The surface this binder covers is built around an exposed strand near the end of the target chain, with a short helix and several loops beside it. The target is a TonB C-terminal domain-containing protein from Gammaproteobacteria, and the binder is an 84-residue minibinder. Nothing here is measured: structures and outcomes alike come from a prediction model.

Target sequence: MNRFVLLLSPLLLVACNSTSPPIEQSFAHLQVVEAELTSKKWHPLTRFPPRYPIEEARAGKEGCATVEYVITADYEIKNVKVTGSTSKYFAKQAKLNVTKWKWADLPKGIIEEPVKTHTRFEYCLEQGDGHCSATGFAAKSQCRGEDVVASIGYKIKR

Starting binder: GMHFFYIKVDSPEDYRRLREALRIIMIFMENGEKDFAGLRREVRKIVKNKDKLEEILEVIKTLEETEDDVYVFLEYNNGIQQQQ

Predicted complex (target, then binder):
Amino acid sequence: MNRFVLLLSPLLLVACNSTSPPIEQSFAHLQVVEAELTSKKWHPLTRFPPRYPIEEARAGKEGCATVEYVITADYEIKNVKVTGSTSKYFAKQAKLNVTKWKWADLPKGIIEEPVKTHTRFEYCLEQGDGHCSATGFAAKSQCRGEDVVASIGYKIKR
Amino acid sequence: GMHFFYIKVDSPEDYRRLREALRIIMIFMENGEKDFAGLRREVRKIVKNKDKLEEILEVIKTLEETEDDVYVFLEYNNGIQQQQ
């Protein structure tokens, strides 16, 4: 009586665990589109300035931050990162601010595919001399970006 | 000492009017003017939202009553979803 031996090949599902989650790598190929949000098609987007951080206000400090982010076709804001800043306090408020704009109020179809862009946030203490204007910000040039959102505080001296 | 005012703004129109009022207040103080009643009259002509007017009038009161520096920050309302 001949016995057939069944060879069981173990199916090793070796999960090649990528040791890094590739979250940011899913958009790594996108080039930064300069000033995307200043384009006419984004007119329906309401953008508010960031909160002026109290830590810098107490110190009388002005500054800036540049925030890079990806906008999906569904207006999800992804891969938000600070690419330059003069202070961690300015950077934090800028990062929060991008996610809080009125993305949900937009009509569908402004974009059909993800777009990477950046925004420059300027934090300025107006003292009556007009330096908190677009011309004044250009003269300072500490952060990159042509899409500028300004957070202006008013210092009223005695 | 120092006083910090964060005024939440619900519309672009209120934002623009409050900026104008603050510029007038800053010029008044820089020039050393003393007619705070006149300043209040000018600001009432500019700021039409009653709640924001109350807040800016508190700024003026603080400037009149103290020797402290005053800082005013205008913030938009950050899109609080109120609908049901």

The binder's second strand pairs with the target's strand, V70 and V72 making backbone hydrogen bonds to target I156 and Y154. The binder's first helix covers those two target side chains, while its first strand meets the target helix at I54, A57 and R58. Each candidate is made from the best design so far, called the parent, and compared with it. Replacements carry forward only when a candidate becomes the parent.

Under Y71F+Y76A, predicted affinity for the target goes up sharply. On the binder's second strand, Y71 reaches only target K155, whereas F71 also meets A57 and L125, nonpolar neighbors that plausibly suit a ring without a hydroxyl. In the following loop, alanine gives up most of the tyrosine's contact with target F48 and P49. Either replacement could be responsible, and both enter the new parent.

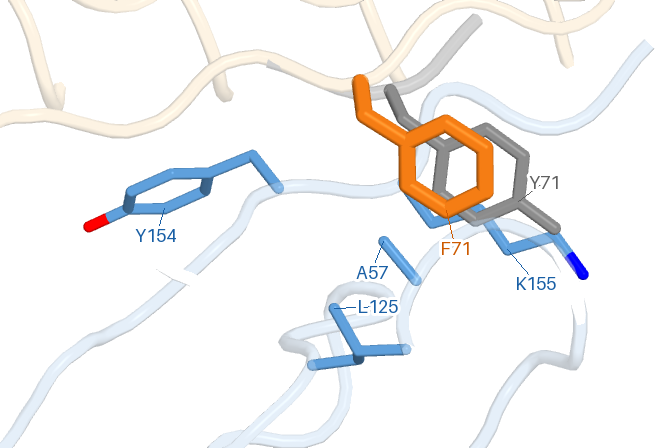
Y71F beside target A57, L125, Y154 and K155, with the old side chain gray, the new one orange and target residues blue. Here and below, any dashes link polar atoms that lie close in one sampled model; the discussion ignores those that don't recur across predictions.

Our model estimates that L63D+E75Y+Q81R greatly diminishes binding. Aspartate in the binder's third helix loses the leucine's contacts with target I156 and R158, and Y75 forfeits a salt bridge to target R51. The pose shifts, with binder R81 bonding to the target backbone at H43 and R47 instead of A150. Those new bonds apparently cannot cover the losses.

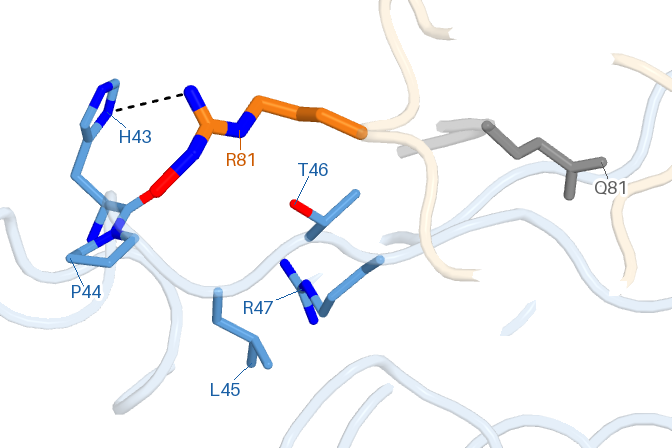
Q81R near target H43 through R47, with the old binder laid onto the new pose.

If Y6L+F71L+A76L is made, the binder is expected to bind much worse. On the first strand, L6 loses both the contact with target R51 and the hydrogen bond to the Y52 backbone. Binder L71 no longer reaches target L125, although L76 picks up target P49. Leucine probably lacks the reach of the two rings it replaces.

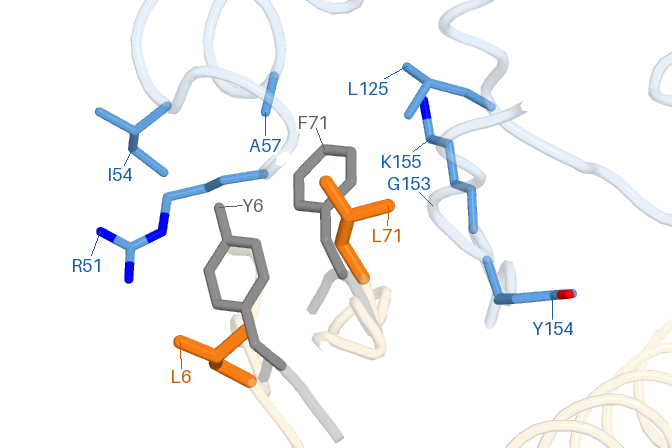
F71L and Y6L among target R51, I54, A57, L125 and K155.

The computed binding call for V9I+E30D is a loss. Binder V9, in a loop, only grazes target F48, and isoleucine makes no lasting contact. In the first helix, the shorter acid trades a faint touch on target K157 for one on Q127. Such marginal contacts do not readily explain the result.

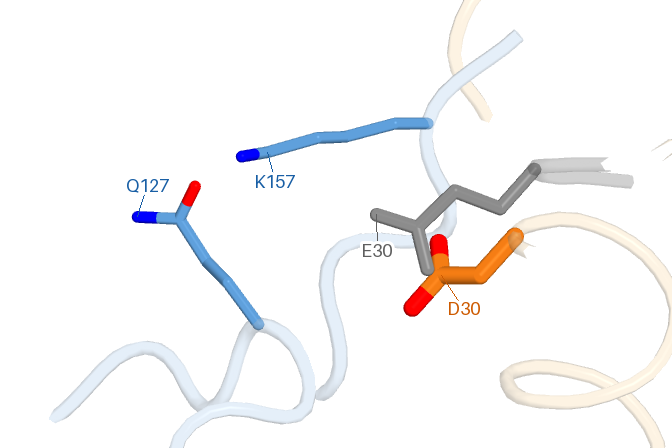
E30D with target Q127 and K157.

Under V59M+T66E+L74Y, modelled affinity drops steeply. Binder M59 extends from the third helix to target I156, while binder I25 loses its contact there. E66 preserves the binder loop's backbone bond to target R158, and Y74 lies against target Y154 as leucine did. Larger side chains may crowd this region, though the contacts show no clear cause.

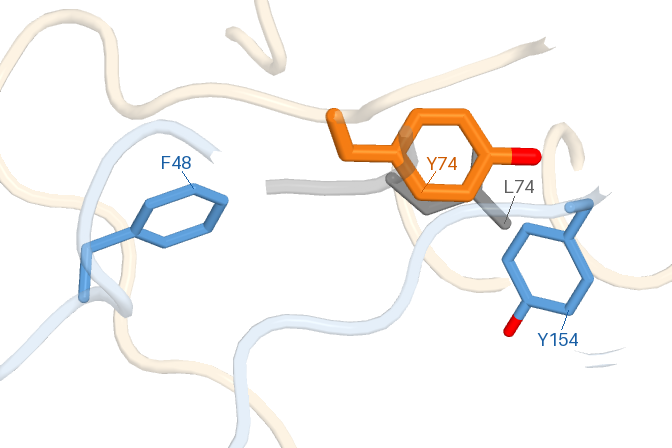
L74Y with target F48 and Y154.

Our model estimates that M29E+E67P diminishes binding. E29, in the binder's first helix, stays against target I156 and adds a salt bridge to R158, but proline removes the bridge that binder E67 made to the same arginine. One bridge replaces another, perhaps at the cost of putting charge beside a nonpolar side chain.

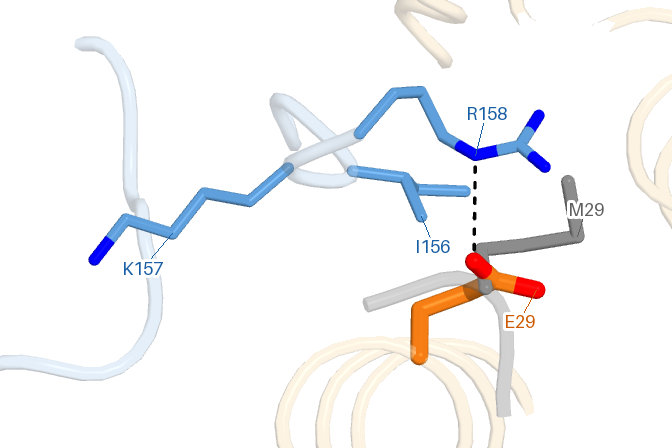
M29E beside target I156, K157 and R158.

If M2L+F73Q+A76L is made, the binder is predicted to bind better. Binder F73 rests against target Y52, L125 and G153; in a shifted pose, Q73 hydrogen-bonds to target S151 and the backbone of P50 and Y52. An amide can both donate and accept hydrogen bonds, which may suit this polar spot. Binder L2 adds target K155 to its R58 contact, and L76 meets target P49. All three replacements pass together into the new parent.

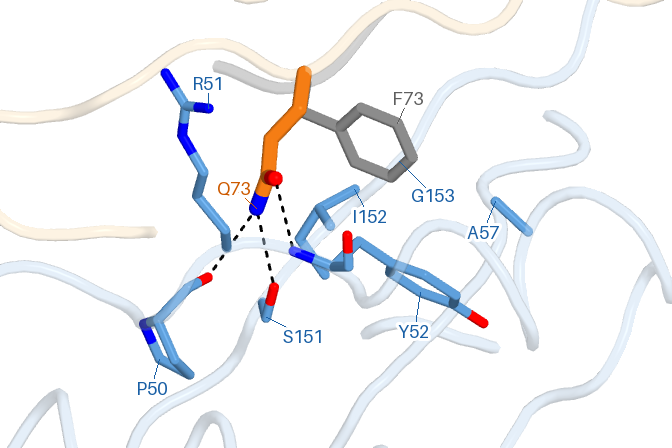
F73Q among target P50, R51, Y52, S151 and G153.

The predicted call for Y6M+L22S+V70Y is a large loss. Binder M6 still touches target R51 but drops the bond to the Y52 backbone, and S22 offers target Y154 a small polar group where leucine was. Binder Y70 keeps the strand pairing with target I156. The pose moves, possibly because support weakens on both sides of the paired strands.

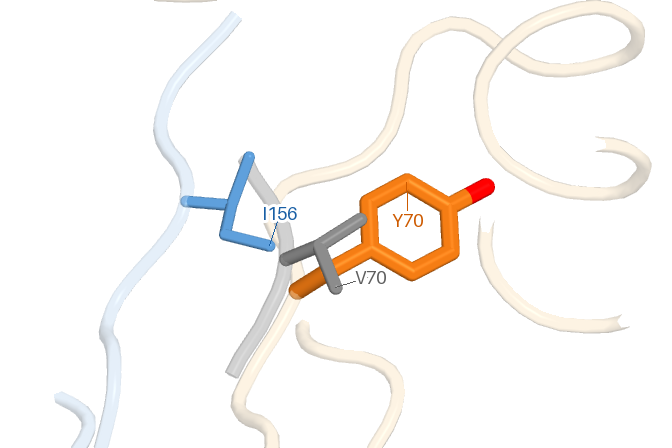
V70Y next to target I156.

Under M29V+E67K, predicted affinity holds about steady. Valine keeps the methionine's contacts with target I156 and R158, suggesting that a smaller nonpolar group can serve. Binder K67 brings positive charge near target R158, with no evident net penalty for the pair. The parent stays.

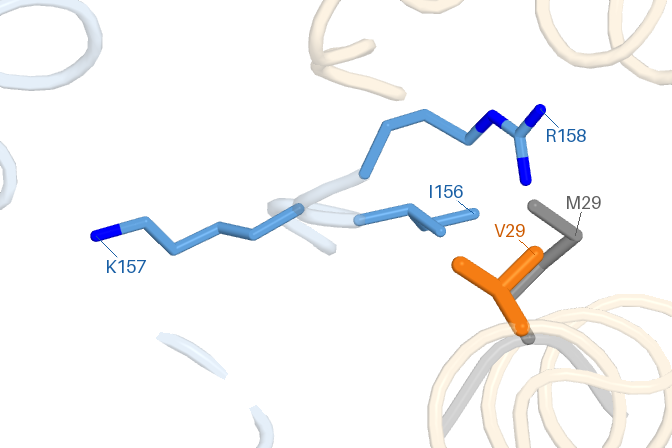
M29V beside target I156, K157 and R158.

Our model estimates that I24L+I80A leaves binding essentially unchanged. Position 24, in the binder's first helix, has no persistent target contact with either side chain. Position 80, in its fourth helix, merely brushes target R47 before and after, so little seems to be at stake.

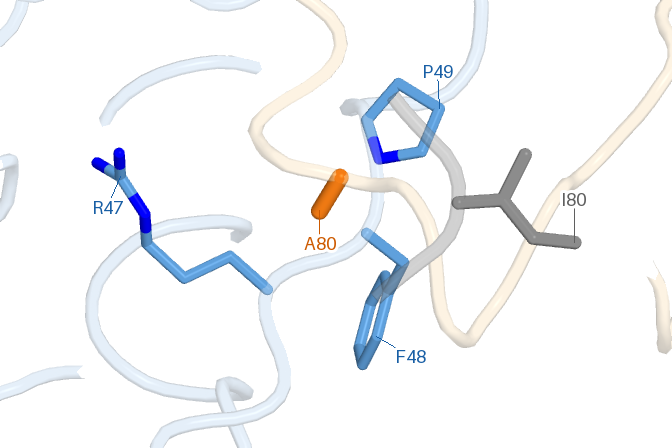
I80A near target R47, F48 and P49, with the old binder laid onto the new pose.

If L22G+E75W+Q82R is made, the binder is expected to bind worse. Glycine removes nearly all of the leucine's contact with target Y154 and generally destabilizes helices. Binder W75 exchanges the salt bridge to target R51 for contact with F48. In the fourth helix, R82 leaves target P49, A150 and I152, bonds to the L37 backbone and approaches the similarly charged R47. Any of the three could contribute.

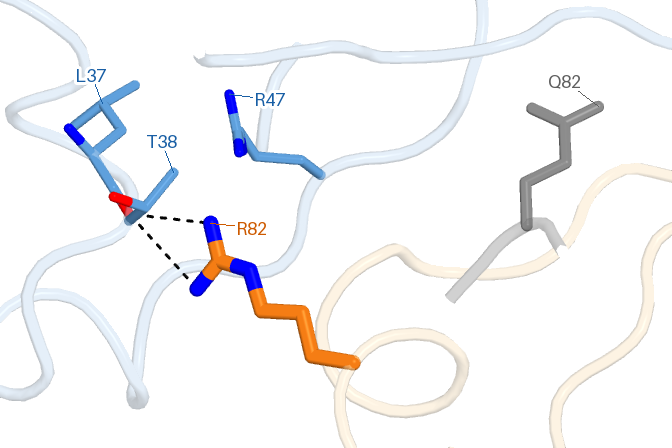
Q82R near target L37, T38 and R47, with the old binder laid onto the new pose.

The computed call for M26I+F71T+Q73W is a heavy loss. Binder F71 spans target Y52, A57, L125, G153 and K155, of which threonine retains only G153. Tryptophan covers some of that surface but makes none of the glutamine's hydrogen bonds. Meanwhile binder position 26 turns from target Q127 and Y154 to I156. A ring at binder position 73 seems a poor substitute for one at 71.

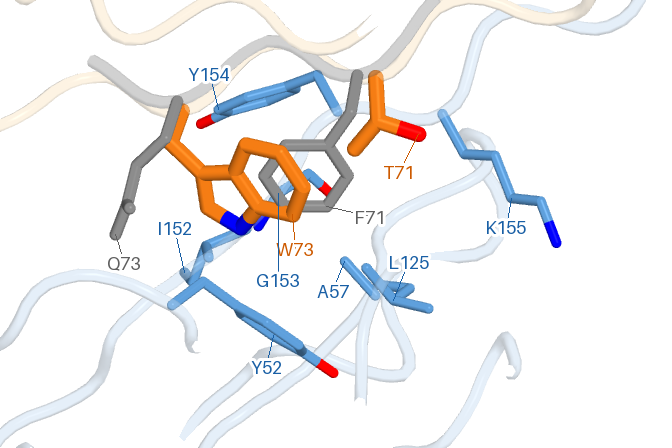
Q73W and F71T among target Y52, A57, L125, G153 and K155.

Under E67P+E75D+I80Q, modelled affinity stays roughly level. Binder positions 67 and 80 have at most a glancing contact in either form. The shorter acid at 75 loses its salt bridge to target R51 and lies against F48, which suggests that this bridge is dispensable here.

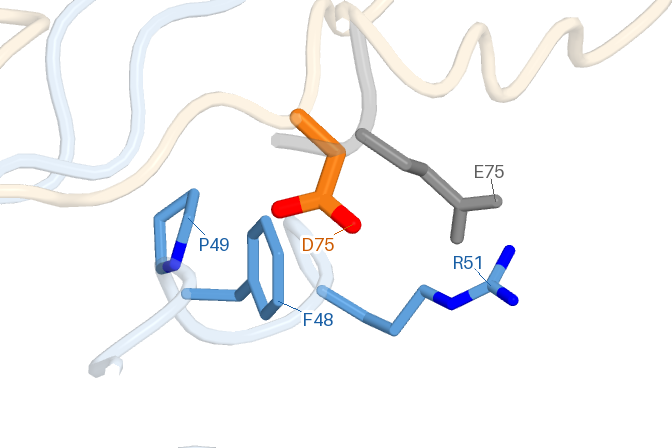
E75D with target F48, P49 and R51.

Our model estimates that R23L+L76A boosts binding. In the binder's first helix, R23 has no stable target partner, whereas leucine settles against target G128 and Y154, plausibly extending the nonpolar cover over that ring. The return to alanine at binder position 76 loosens the contact with target P49. The pair is kept, making a new parent.

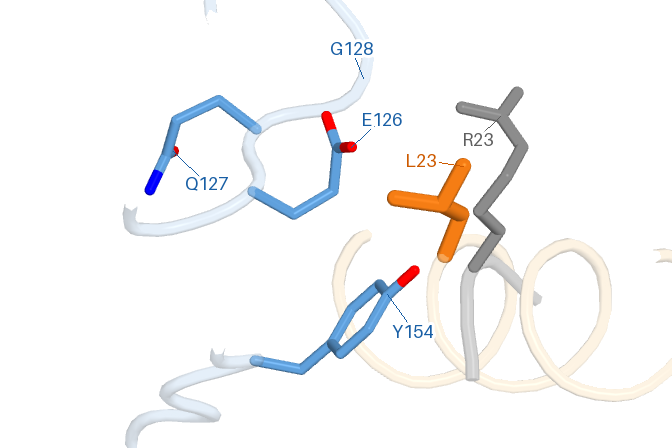
R23L beside target E126, Q127, G128 and Y154.

If L2R+L63Q is made, the binder is predicted to bind worse. Binder L2 nestles against target A57 and R58, while arginine sets a positive charge next to R58, a likely repulsion. Binder Q63 keeps its contact with target I156 and its backbone bond to R158, but presents a polar group to the isoleucine.

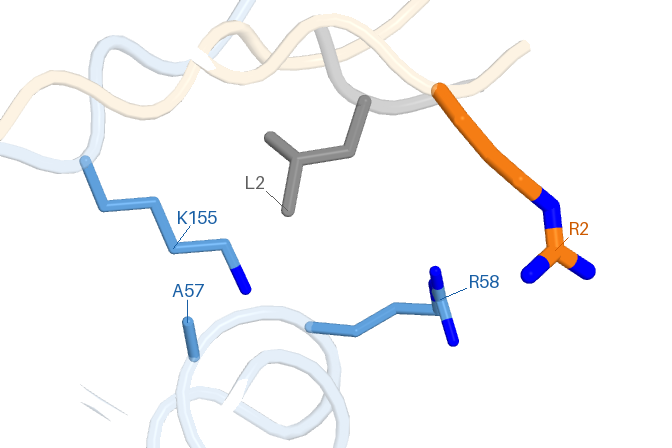
L2R near target A57, R58 and K155.

The predicted call for R19K+E64D+E75D is no real change. Lysine reproduces the arginine's salt bridge to target E126 and its contact with Y154, and either acid at binder position 64 only skims target R158. Binder D75 again swaps target R51 for F48. All charges are conserved, which may explain the tolerance.

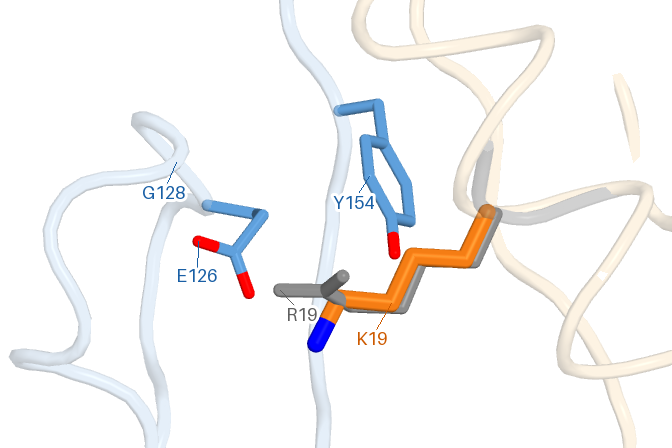
R19K with target E126, G128 and Y154.

Under M29W+Q73Y, computed affinity goes down. Tryptophan adds contact with target K157, including a bond to its backbone. Tyrosine keeps the bond to target P50 but loses those to Y52 and S151, and binder L23 comes away from target G128 and Y154. The added bulk apparently does not repay these losses.

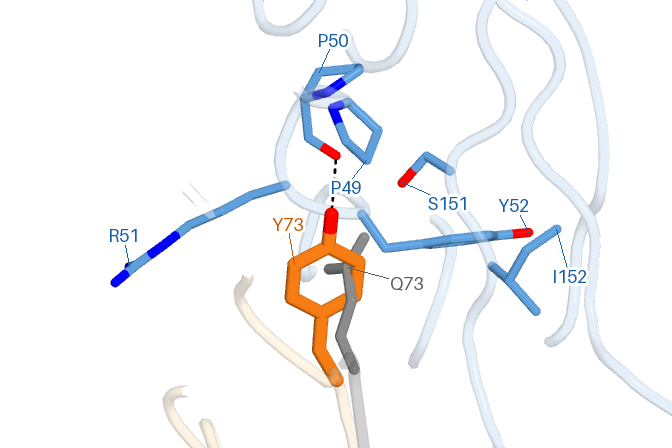
Q73Y among target P49, P50, R51, Y52, S151 and I152.

The best design overall is the parent formed by R23L+L76A. It differs from the start by M2L+R23L+Y71F+F73Q+Y76A and is predicted to bind far better.

Its sequence: GLHFFYIKVDSPEDYRRLREALLIIMIFMENGEKDFAGLRREVRKIVKNKDKLEEILEVIKTLEETEDDVFVQLEANNGIQQQQ

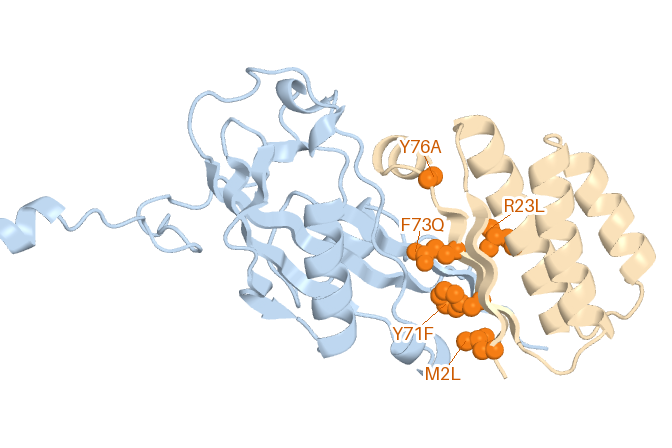
The whole final complex, with the target pale blue, the binder pale orange and side chains that differ from the start as orange spheres.

The predictions favor a binder that pairs its backbone with target Y154 and I156 through positions 70 and 72, then covers those side chains with nonpolar helix residues at 22, 23, 25, 26, 29 and 63. On the pairing strand, they favor phenylalanine at 71 for the patch around target A57 and L125, and glutamine at 73 for target S151 and the nearby loop backbone. The best design also has leucine at 2 and 74, aromatic rings at 4 and 6, alanine at 76, and a positive residue at 19 facing target E126.

Because replacements come in groups, these preferences are inferences. Binder positions 24, 64, 67 and 80 appear tolerant, and either acid serves at 75. The predictions argue against losing the rings at 6 and 71, putting a ring at 73, shrinking 22, making 63 polar, or placing positive charge at 2 beside target R58.